# Shaping a nanobody against a Rhodococcus cold shock domain

The surface covered by this nanobody combines exposed aromatic side chains, a short helix and loops bearing charged and polar groups. It belongs to the target, a cold shock domain-containing protein from Rhodococcus.

Target sequence: MTSRGVVRLWHREDGWGVLECAETPGGCWVHFSEVEVPGFRALDPGQQVDFEWQRSSGLVEGLVFVASQVRPVSAD

Starting binder: EVQLVESGGGLVQPGGSLTLSCAASGFTVSGYSSAWYRQAPGKKRELVAGINSGGSAQYMDSVKGRFTISRDNAKNSVYLQMNSLRAEDTAVYYCATLLRRGGLVRLVWGQGTLVTVSS

Here is the predicted structure of the unmutated complex.
């Protein structure tokens, strides 16, 4: 099942960021390797994305949710 | 028990080359994303290069054209070939893999290997 969220922040030097989504309260951690874009894998704050998520086995940057298959939402 | 162990660091002159290795045990690196990070004394850890689960590599601008990340599934290892080394490349280099197992996600880190670039 795909969730929809908005990029809260992106740390380009560390290659990760945080997504905001009601289904992942507190934030959802996303590693650059899970970002599905052409070229350099990164996101920008305010971007709308579709994504999958799982609970982490421990905290990742203070977060318990980890994203996968993160795709920017096309404007339609 | 899952583990990543880096090796191949050392002292090298500017313009020189090193190959870093990251050997995995307790899991296979095939199908997972891996990355190399580095931390210079007094600085924050920074991403150097990454390779996604499908084998696509990307590089930070500071190392693009000089460093190459690769994965060898037969040796269960990730490598970083570093060429044209500069003093600012001096750092402890860490390997990391994003492991997905049993419905949970974990970022596995090695203990690091020191690279010193000095004349």
């Amino acid at each position: 099942m795909t969730s929809r969220g908005v990029v809260r922040l992106w740390h380009r030097e560390d290659g990760w960021g945080v997504l905001e989504c009601a289904e992942t309260p507190g934030g959802c951690w996303v590693h650059f390797s899970e970002v599905e874009v052409p070229g350099f894998r990164a996101l920008d704050p305010g971007q709308q994305v579709d994504f999958e998520w799982q609970r982490s086995s421990g905290l990742v940057e203070g977060l318990v949710f980890v994203a996968s298959q993160v795709r920017p939402v096309s404007a339609d | 028990e899952v583990q990543l162990v880096e090796s191949g660091g050392g002292l090298v002159q500017p313009g020189g080359s090193l190959t870093l290795s990251c050997a995995a045990s307790g899991f296979t690196v095939s199908g997972y994303s891996s990355a190399w990070y580095r931390q210079a004394p007094g600085k924050k850890r920074e991403l150097v290069a990454g390779i996604n689960s499908g084998g696509s590599a990307q590089y930070m601008d500071s190392v693009k054209g000089r460093f190459t990340i690769s994965r060898d599934n037969a040796k269960n290892s990730v490598y970083l070939q570093m060429n044209s080394l500069r003093a600012e490349d001096t750092a402890v280099y860490y390997c990391a893999t994003l492991l997905r197992r049993g419905g949970l996600v974990r970022l596995v880190w090695g203990q690091g290997t020191l690279v010193t670039v000095s004349s």

Every binding outcome here is computed from predicted structures, and nothing is measured. Numbering runs sequentially along each chain, without an antibody scheme, and residues are the binder's unless marked as the target's.

At the start, L98 and L107 in CDR3 lie against target W29, while A35, L47 and Q58 gather around target F32. R100 forms a salt bridge with target E34, and V105 hydrogen-bonds to the target's S56 and S57. Each round mutates the running best and is compared with it.

## Around the target's aromatic patch

Round 1 tests G50->Q/R106->Y against the target and predicts a loss in affinity. Beforehand, G50 in CDR2 only grazes target F32, as R106 in CDR3 does target S57. The variant cannot be placed with confidence. Glutamine may need room that glycine does not, but either mutation could be responsible.

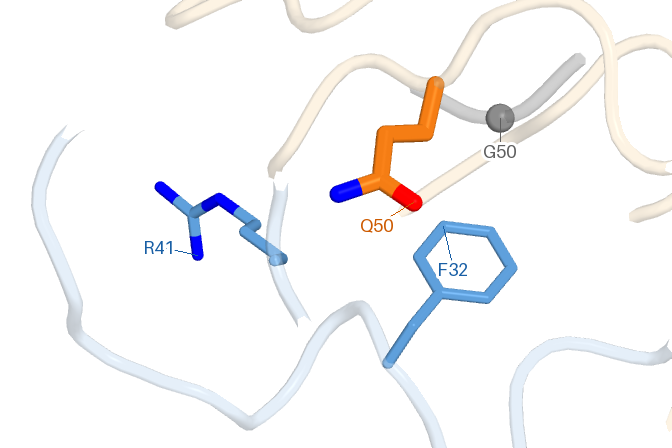
G50->Q beside target F32 and R41, with the old side chain gray, the new one orange and target residues blue. Only one of the repeated predictions is pictured each time, with dashes for its possible hydrogen bonds; the description keeps to bonds found in a majority of the models.

Round 2 makes S33->A/G103->P, and binding is predicted to improve. In CDR1, alanine gives up a hydrogen bond to the target's own S33. In CDR3, G103 merely brushes target Q54 and R55, whereas P103 rests on target S57 and shares a backbone hydrogen bond with it. Elsewhere, target H31 gains contact with L98 and loses its hydrogen bond to Y37. Proline may steady the loop in a useful shape, though neither mutation is tested alone. Both enter the running best.

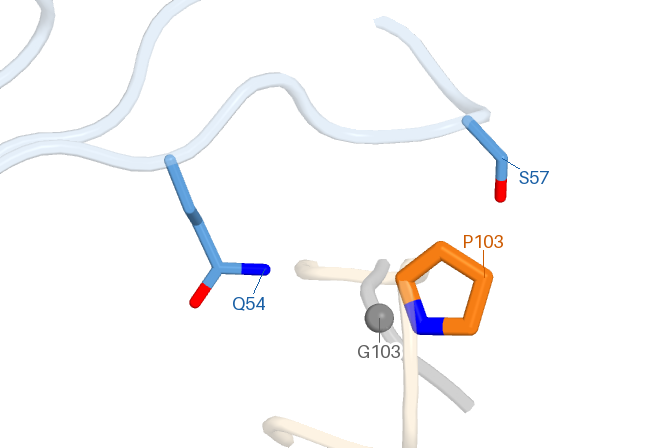
G103->P near target Q54 and S57, with the old binder laid onto the new pose.

In round 3, the expected effect of N52->D/L107->Y on affinity is detrimental. Position 52 in CDR2 leaves target S33 for a salt bridge with target R41. Y107 keeps leucine's contact with target W29 and adds packing and a hydrogen bond to target H31. Meanwhile, framework M60 loses contact with target F40. The new interactions look attractive but apparently fail to repay their cost, and the pair is dropped.

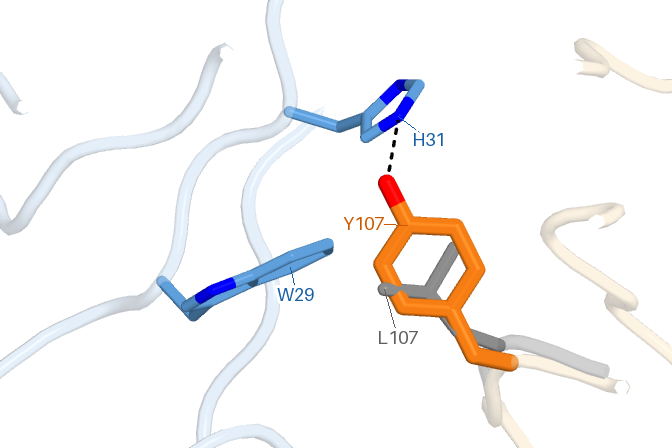
L107->Y beside target W29 and H31.

Round 4 brings Y59->D, which I read as a predicted loss for binding. Either residue at this CDR2 position only skims target F40. Elsewhere, Y37 and G102 gain hydrogen bonds, but packing disappears between Y37 and target D14, L98 and target H31, and P103 and target S57. The tyrosine, which stays, may support the binding surface indirectly.

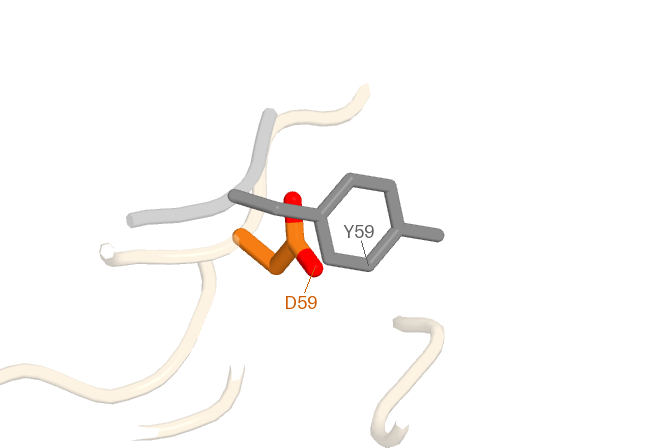
Y59->D, with no target residue close enough to be drawn.

Round 5 tries L98->D/L107->I, which, per the model, severely impairs recognition of the target. Both leucines lie on target W29, and L98 also meets target H31. The variant has no reliable pose and is discarded. Burying aspartate's charge against aromatic rings is a plausible cause, although isoleucine's different shape could contribute.

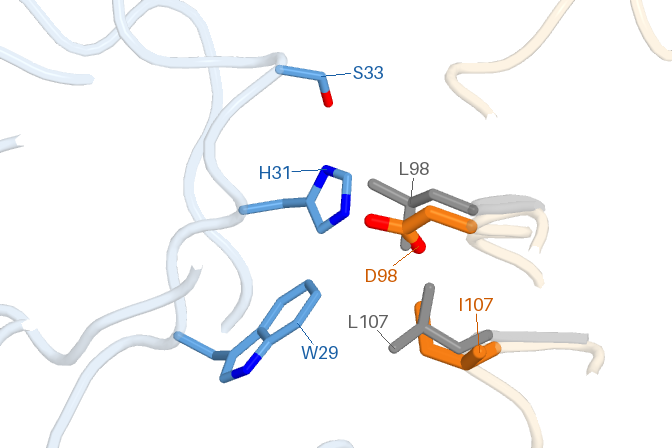
L98->D/L107->I near target W29, H31 and S33, with the variant laid onto the earlier design's pose.

In round 6, the L107->Q change increases the binder's predicted affinity. Leucine sits against target W29, while glutamine makes only glancing contact with target W29 and H31. The contacts do not explain the gain, though a polar amide may suit a partly exposed position at the patch's edge. Q107 joins the running best.

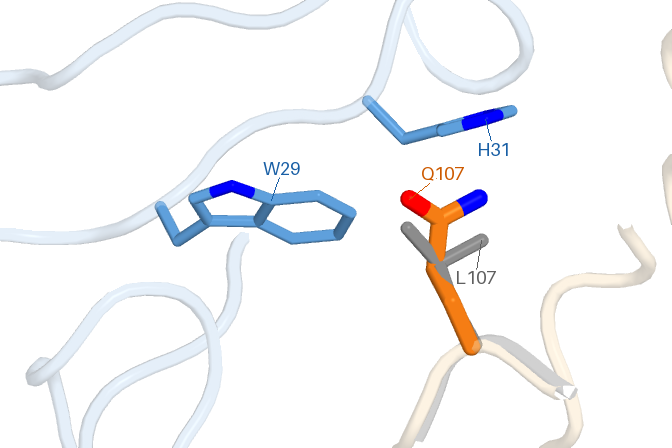
L107->Q beside target W29 and H31.

## The CDRs along the target's helix and loops

Round 7 tests N52->D/G55->D and predicts essentially no change in affinity. Position 52 again trades contact with target S33 for a salt bridge to target R41, while position 55 finds no lasting partner before or after. An exposed ion pair may gain little over the same charges surrounded by water, or D55 may offset it. Neither mutation is kept.

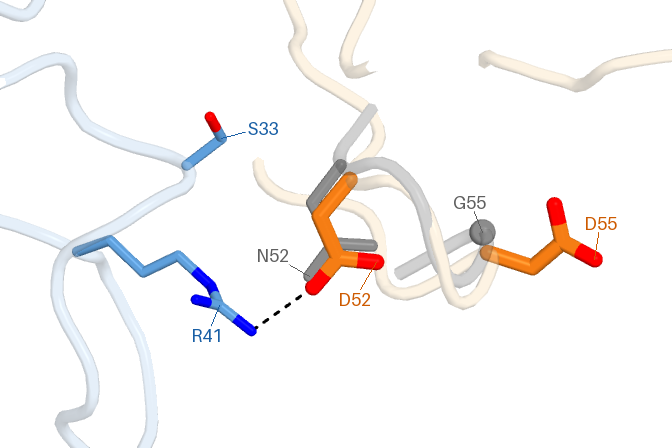
N52->D/G55->D with target S33 and R41.

Round 8 makes S56->F/P103->L, and modelled binding stays about the same. S56 in CDR2 hardly reaches target R41, whereas phenylalanine lies against target G39 and R41. L103 loses proline's packing on target S57 but keeps the backbone hydrogen bond and adds one to target S56. The effects may cancel, or both may be small. The running best stands.

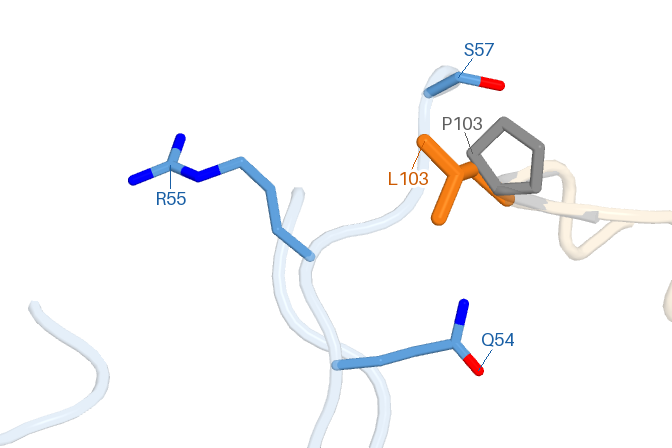
P103->L near target Q54, R55 and S57.

In round 9, the computed effect of A33->Q/L98->I on affinity is strongly detrimental. A33 sits just within reach of target H31 and S33, and L98 covers target W29 and H31. No dependable pose emerges for the variant, which is set aside. A longer side chain at 33 and branching nearer the backbone at 98 could each disturb the fit around target H31.

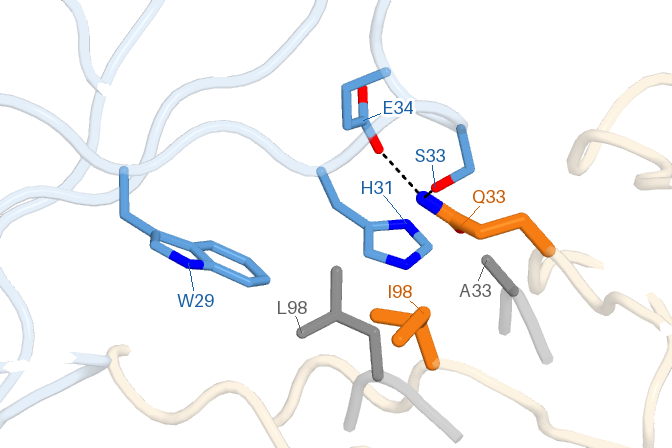
A33->Q/L98->I with target W29, H31, S33 and E34.

Round 10 brings G102->T, which I read from the prediction as a non-event for binding. Glycine's faint contact with target Q54 gives way to no consistent contact at all. This CDR3 position seems to contribute little directly, and glycine stays.

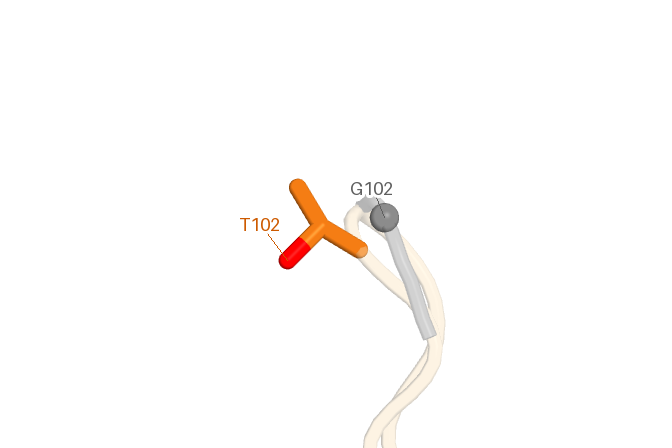
G102->T, with no target residue near enough to be shown.

Round 11 tries A35->Y/V105->N, which, per the model, greatly weakens recognition. A35 fits against target F32, and V105 nestles among target Q54, S56, V60 and V66. The variant's placement is uncertain, so the reasons are inferred: tyrosine may be too bulky for alanine's space, and asparagine is a poor partner for two nonpolar valines. Both mutations are dropped.

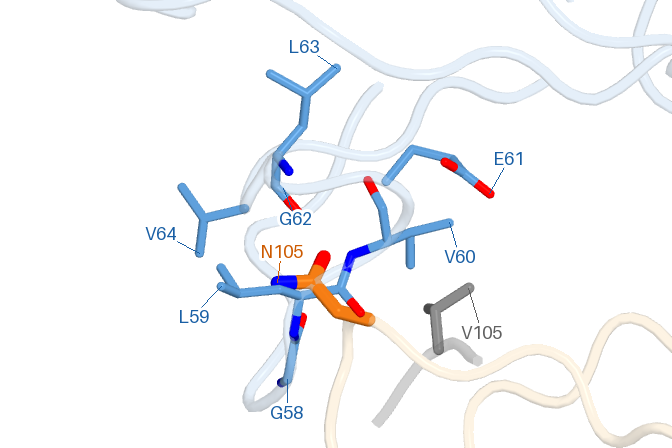
V105->N near target G58, L59, V60, E61, G62, L63 and V64, with the variant laid onto the earlier design's pose.

In round 12, N52->D/A57->P/R100->K/G102->D increases the binder's predicted affinity. D52 leaves target S33 to lie against target R41 and pair with its charge. K100 preserves the salt bridge to target E34 but sheds arginine's hydrogen bonds to target Q54 and the backbone of target A67. Position 57 still has no steady contact, and position 102 only grazes target Q54.

All four enter the running best, and none can take the credit alone. D52 has now formed its salt bridge in a predicted loss, a tie and a gain, so that contact does not settle the outcome.

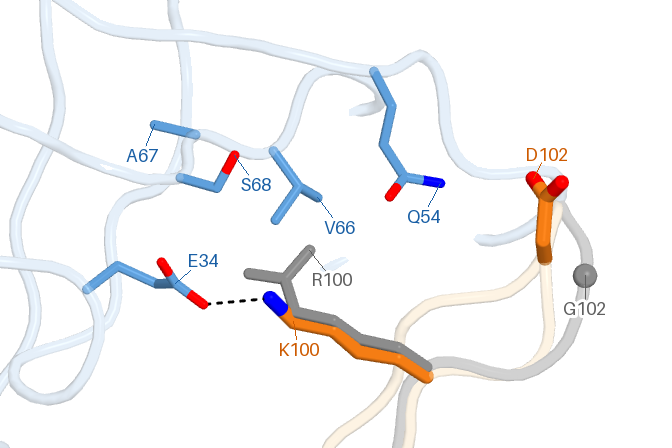
R100->K/G102->D with target E34, Q54, V66, A67 and S68.

## The CDR2 rim and the CDR3 contact face

Round 13 tests G54->K and predicts no appreciable change in affinity. Neither residue engages the target steadily, so the added charge in CDR2 probably faces solvent. The running best keeps glycine.

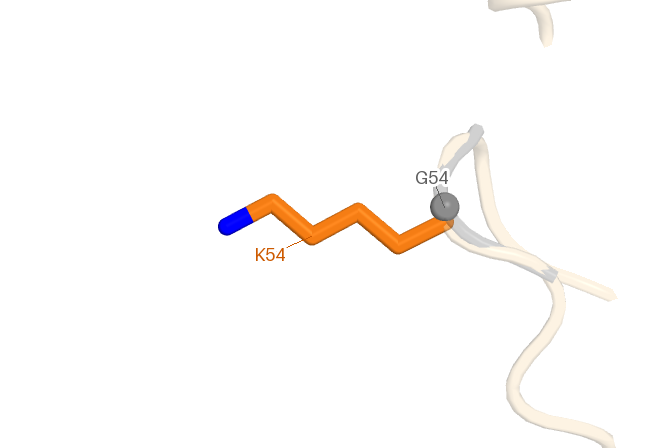
G54->K, with no target residue within drawing distance.

Round 14 makes I51->L/L98->V, and binding is expected to be compromised. Position 51 remains at the fringe of target F32, and valine still meets target W29 and H31, so the contacts offer no clear explanation. The shorter valine may cover those rings less snugly, or L51 may shift CDR2. Neither is carried forward.

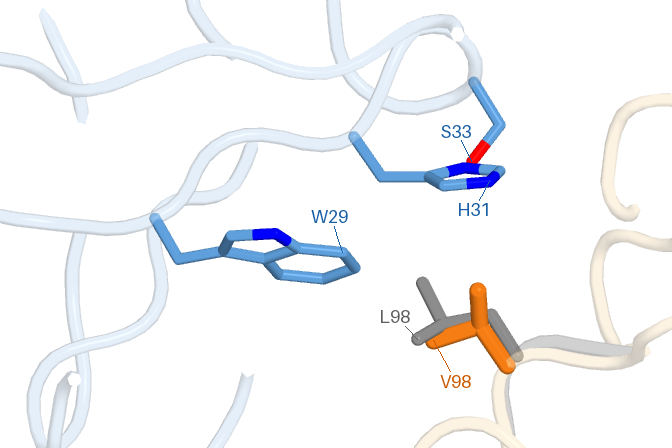
L98->V beside target W29, H31 and S33.

In round 15, the predicted effect of S56->E/P103->D on affinity is beneficial. Like serine, E56 scarcely contacts target R41, and no salt bridge appears. D103 gives up proline's packing but retains the backbone pairing with target S57 and adds further hydrogen bonding to it. A carboxylate is a good acceptor for a serine-bearing loop, which may explain the gain, although E56 could contribute. Both join the running best.

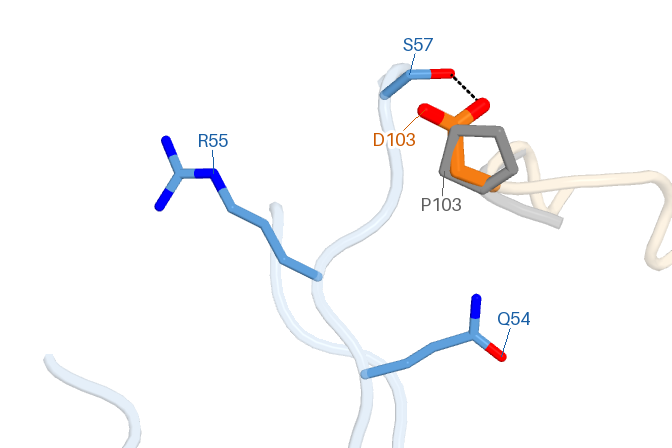
P103->D near target Q54, R55 and S57.

Round 16 brings A33->N/Q58->V/V105->Y/Q107->G, which I read as a large predicted loss for binding. A33 and Q107 have only marginal contacts beforehand. Q58, however, lies across target F32, F40 and R41 and hydrogen-bonds to that arginine's backbone, while V105 fits against target S56, V60 and V66. The variant yields no trustworthy pose and is rejected. Valine lacks glutamine's reach and amide, and tyrosine may overfill the site at 105, but the four effects cannot be separated.

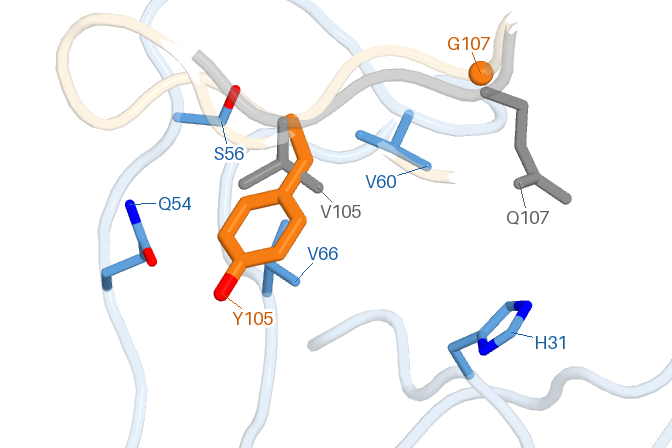
V105->Y/Q107->G with target H31, Q54, S56, V60 and V66, the variant laid onto the earlier design's pose.

Round 17 tries L98->I/V105->T, which, per the model, probably impairs recognition. I98 still contacts target W29 and H31. T105 keeps contact with target V60 and V66 and its backbone hydrogen bond to target S56, but no longer packs against that serine. Threonine replaces a methyl group with a hydroxyl in a partly nonpolar site, and isoleucine may match the rings less well than leucine. The running best is unchanged.

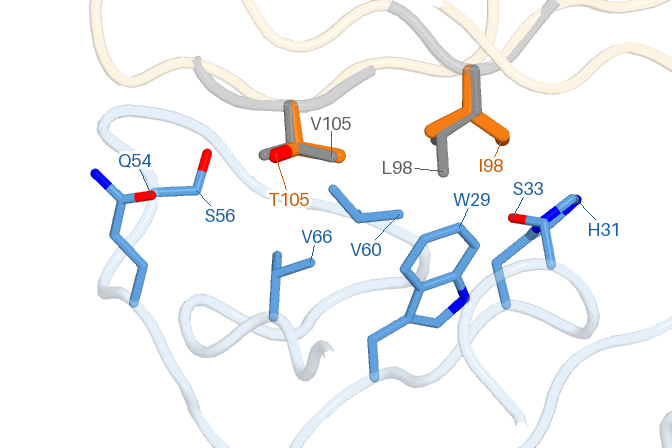
L98->I/V105->T with target W29, H31, S33, Q54, S56, V60 and V66.

## The whole interface

The best design overall comes from round 15 and carries S33->A/N52->D/S56->E/A57->P/R100->K/G102->D/G103->D/L107->Q. Its interface is modelled with confidence, and its predicted binding is far better than that of the start.

Final binder: EVQLVESGGGLVQPGGSLTLSCAASGFTVSGYASAWYRQAPGKKRELVAGIDSGGEPQYMDSVKGRFTISRDNAKNSVYLQMNSLRAEDTAVYYCATLLKRDDLVRQVWGQGTLVTVSS

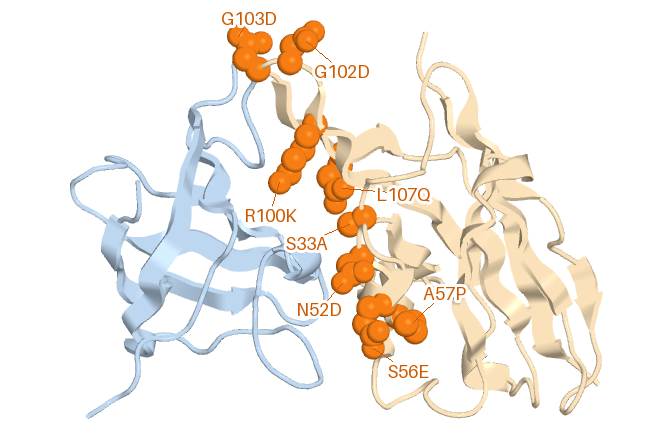
The whole final complex, with the target pale blue, the binder pale orange and side chains that differ from the start as orange spheres.

The predictions favor a closely fitted nonpolar core: leucine at 98 on target W29 and H31, valine at 105 against target V60 and V66, and a small alanine at 35 on target F32. Q58 spans target F32, F40 and R41. Framework residues Y37, L47 and M60, never mutated here, hold the target's R12 to D14 loop and its F40.

Around that core, the favored design is polar. It has a positive residue at 100 for target E34, aspartate at 52 for target R41, aspartate at 103 with its backbone paired to target S57, and glutamine at 107. Among these, only the predicted benefit of Q107 is isolated by a single mutation.

The predictions argue against replacing Y59 with aspartate. They also disfavor every variant that alters L98 or V105, even conservatively, or that enlarges A33, A35 or G50, although those changes always come with other mutations. Against this target, they favor preserving the shape of the core and exploring polar side chains along its rim.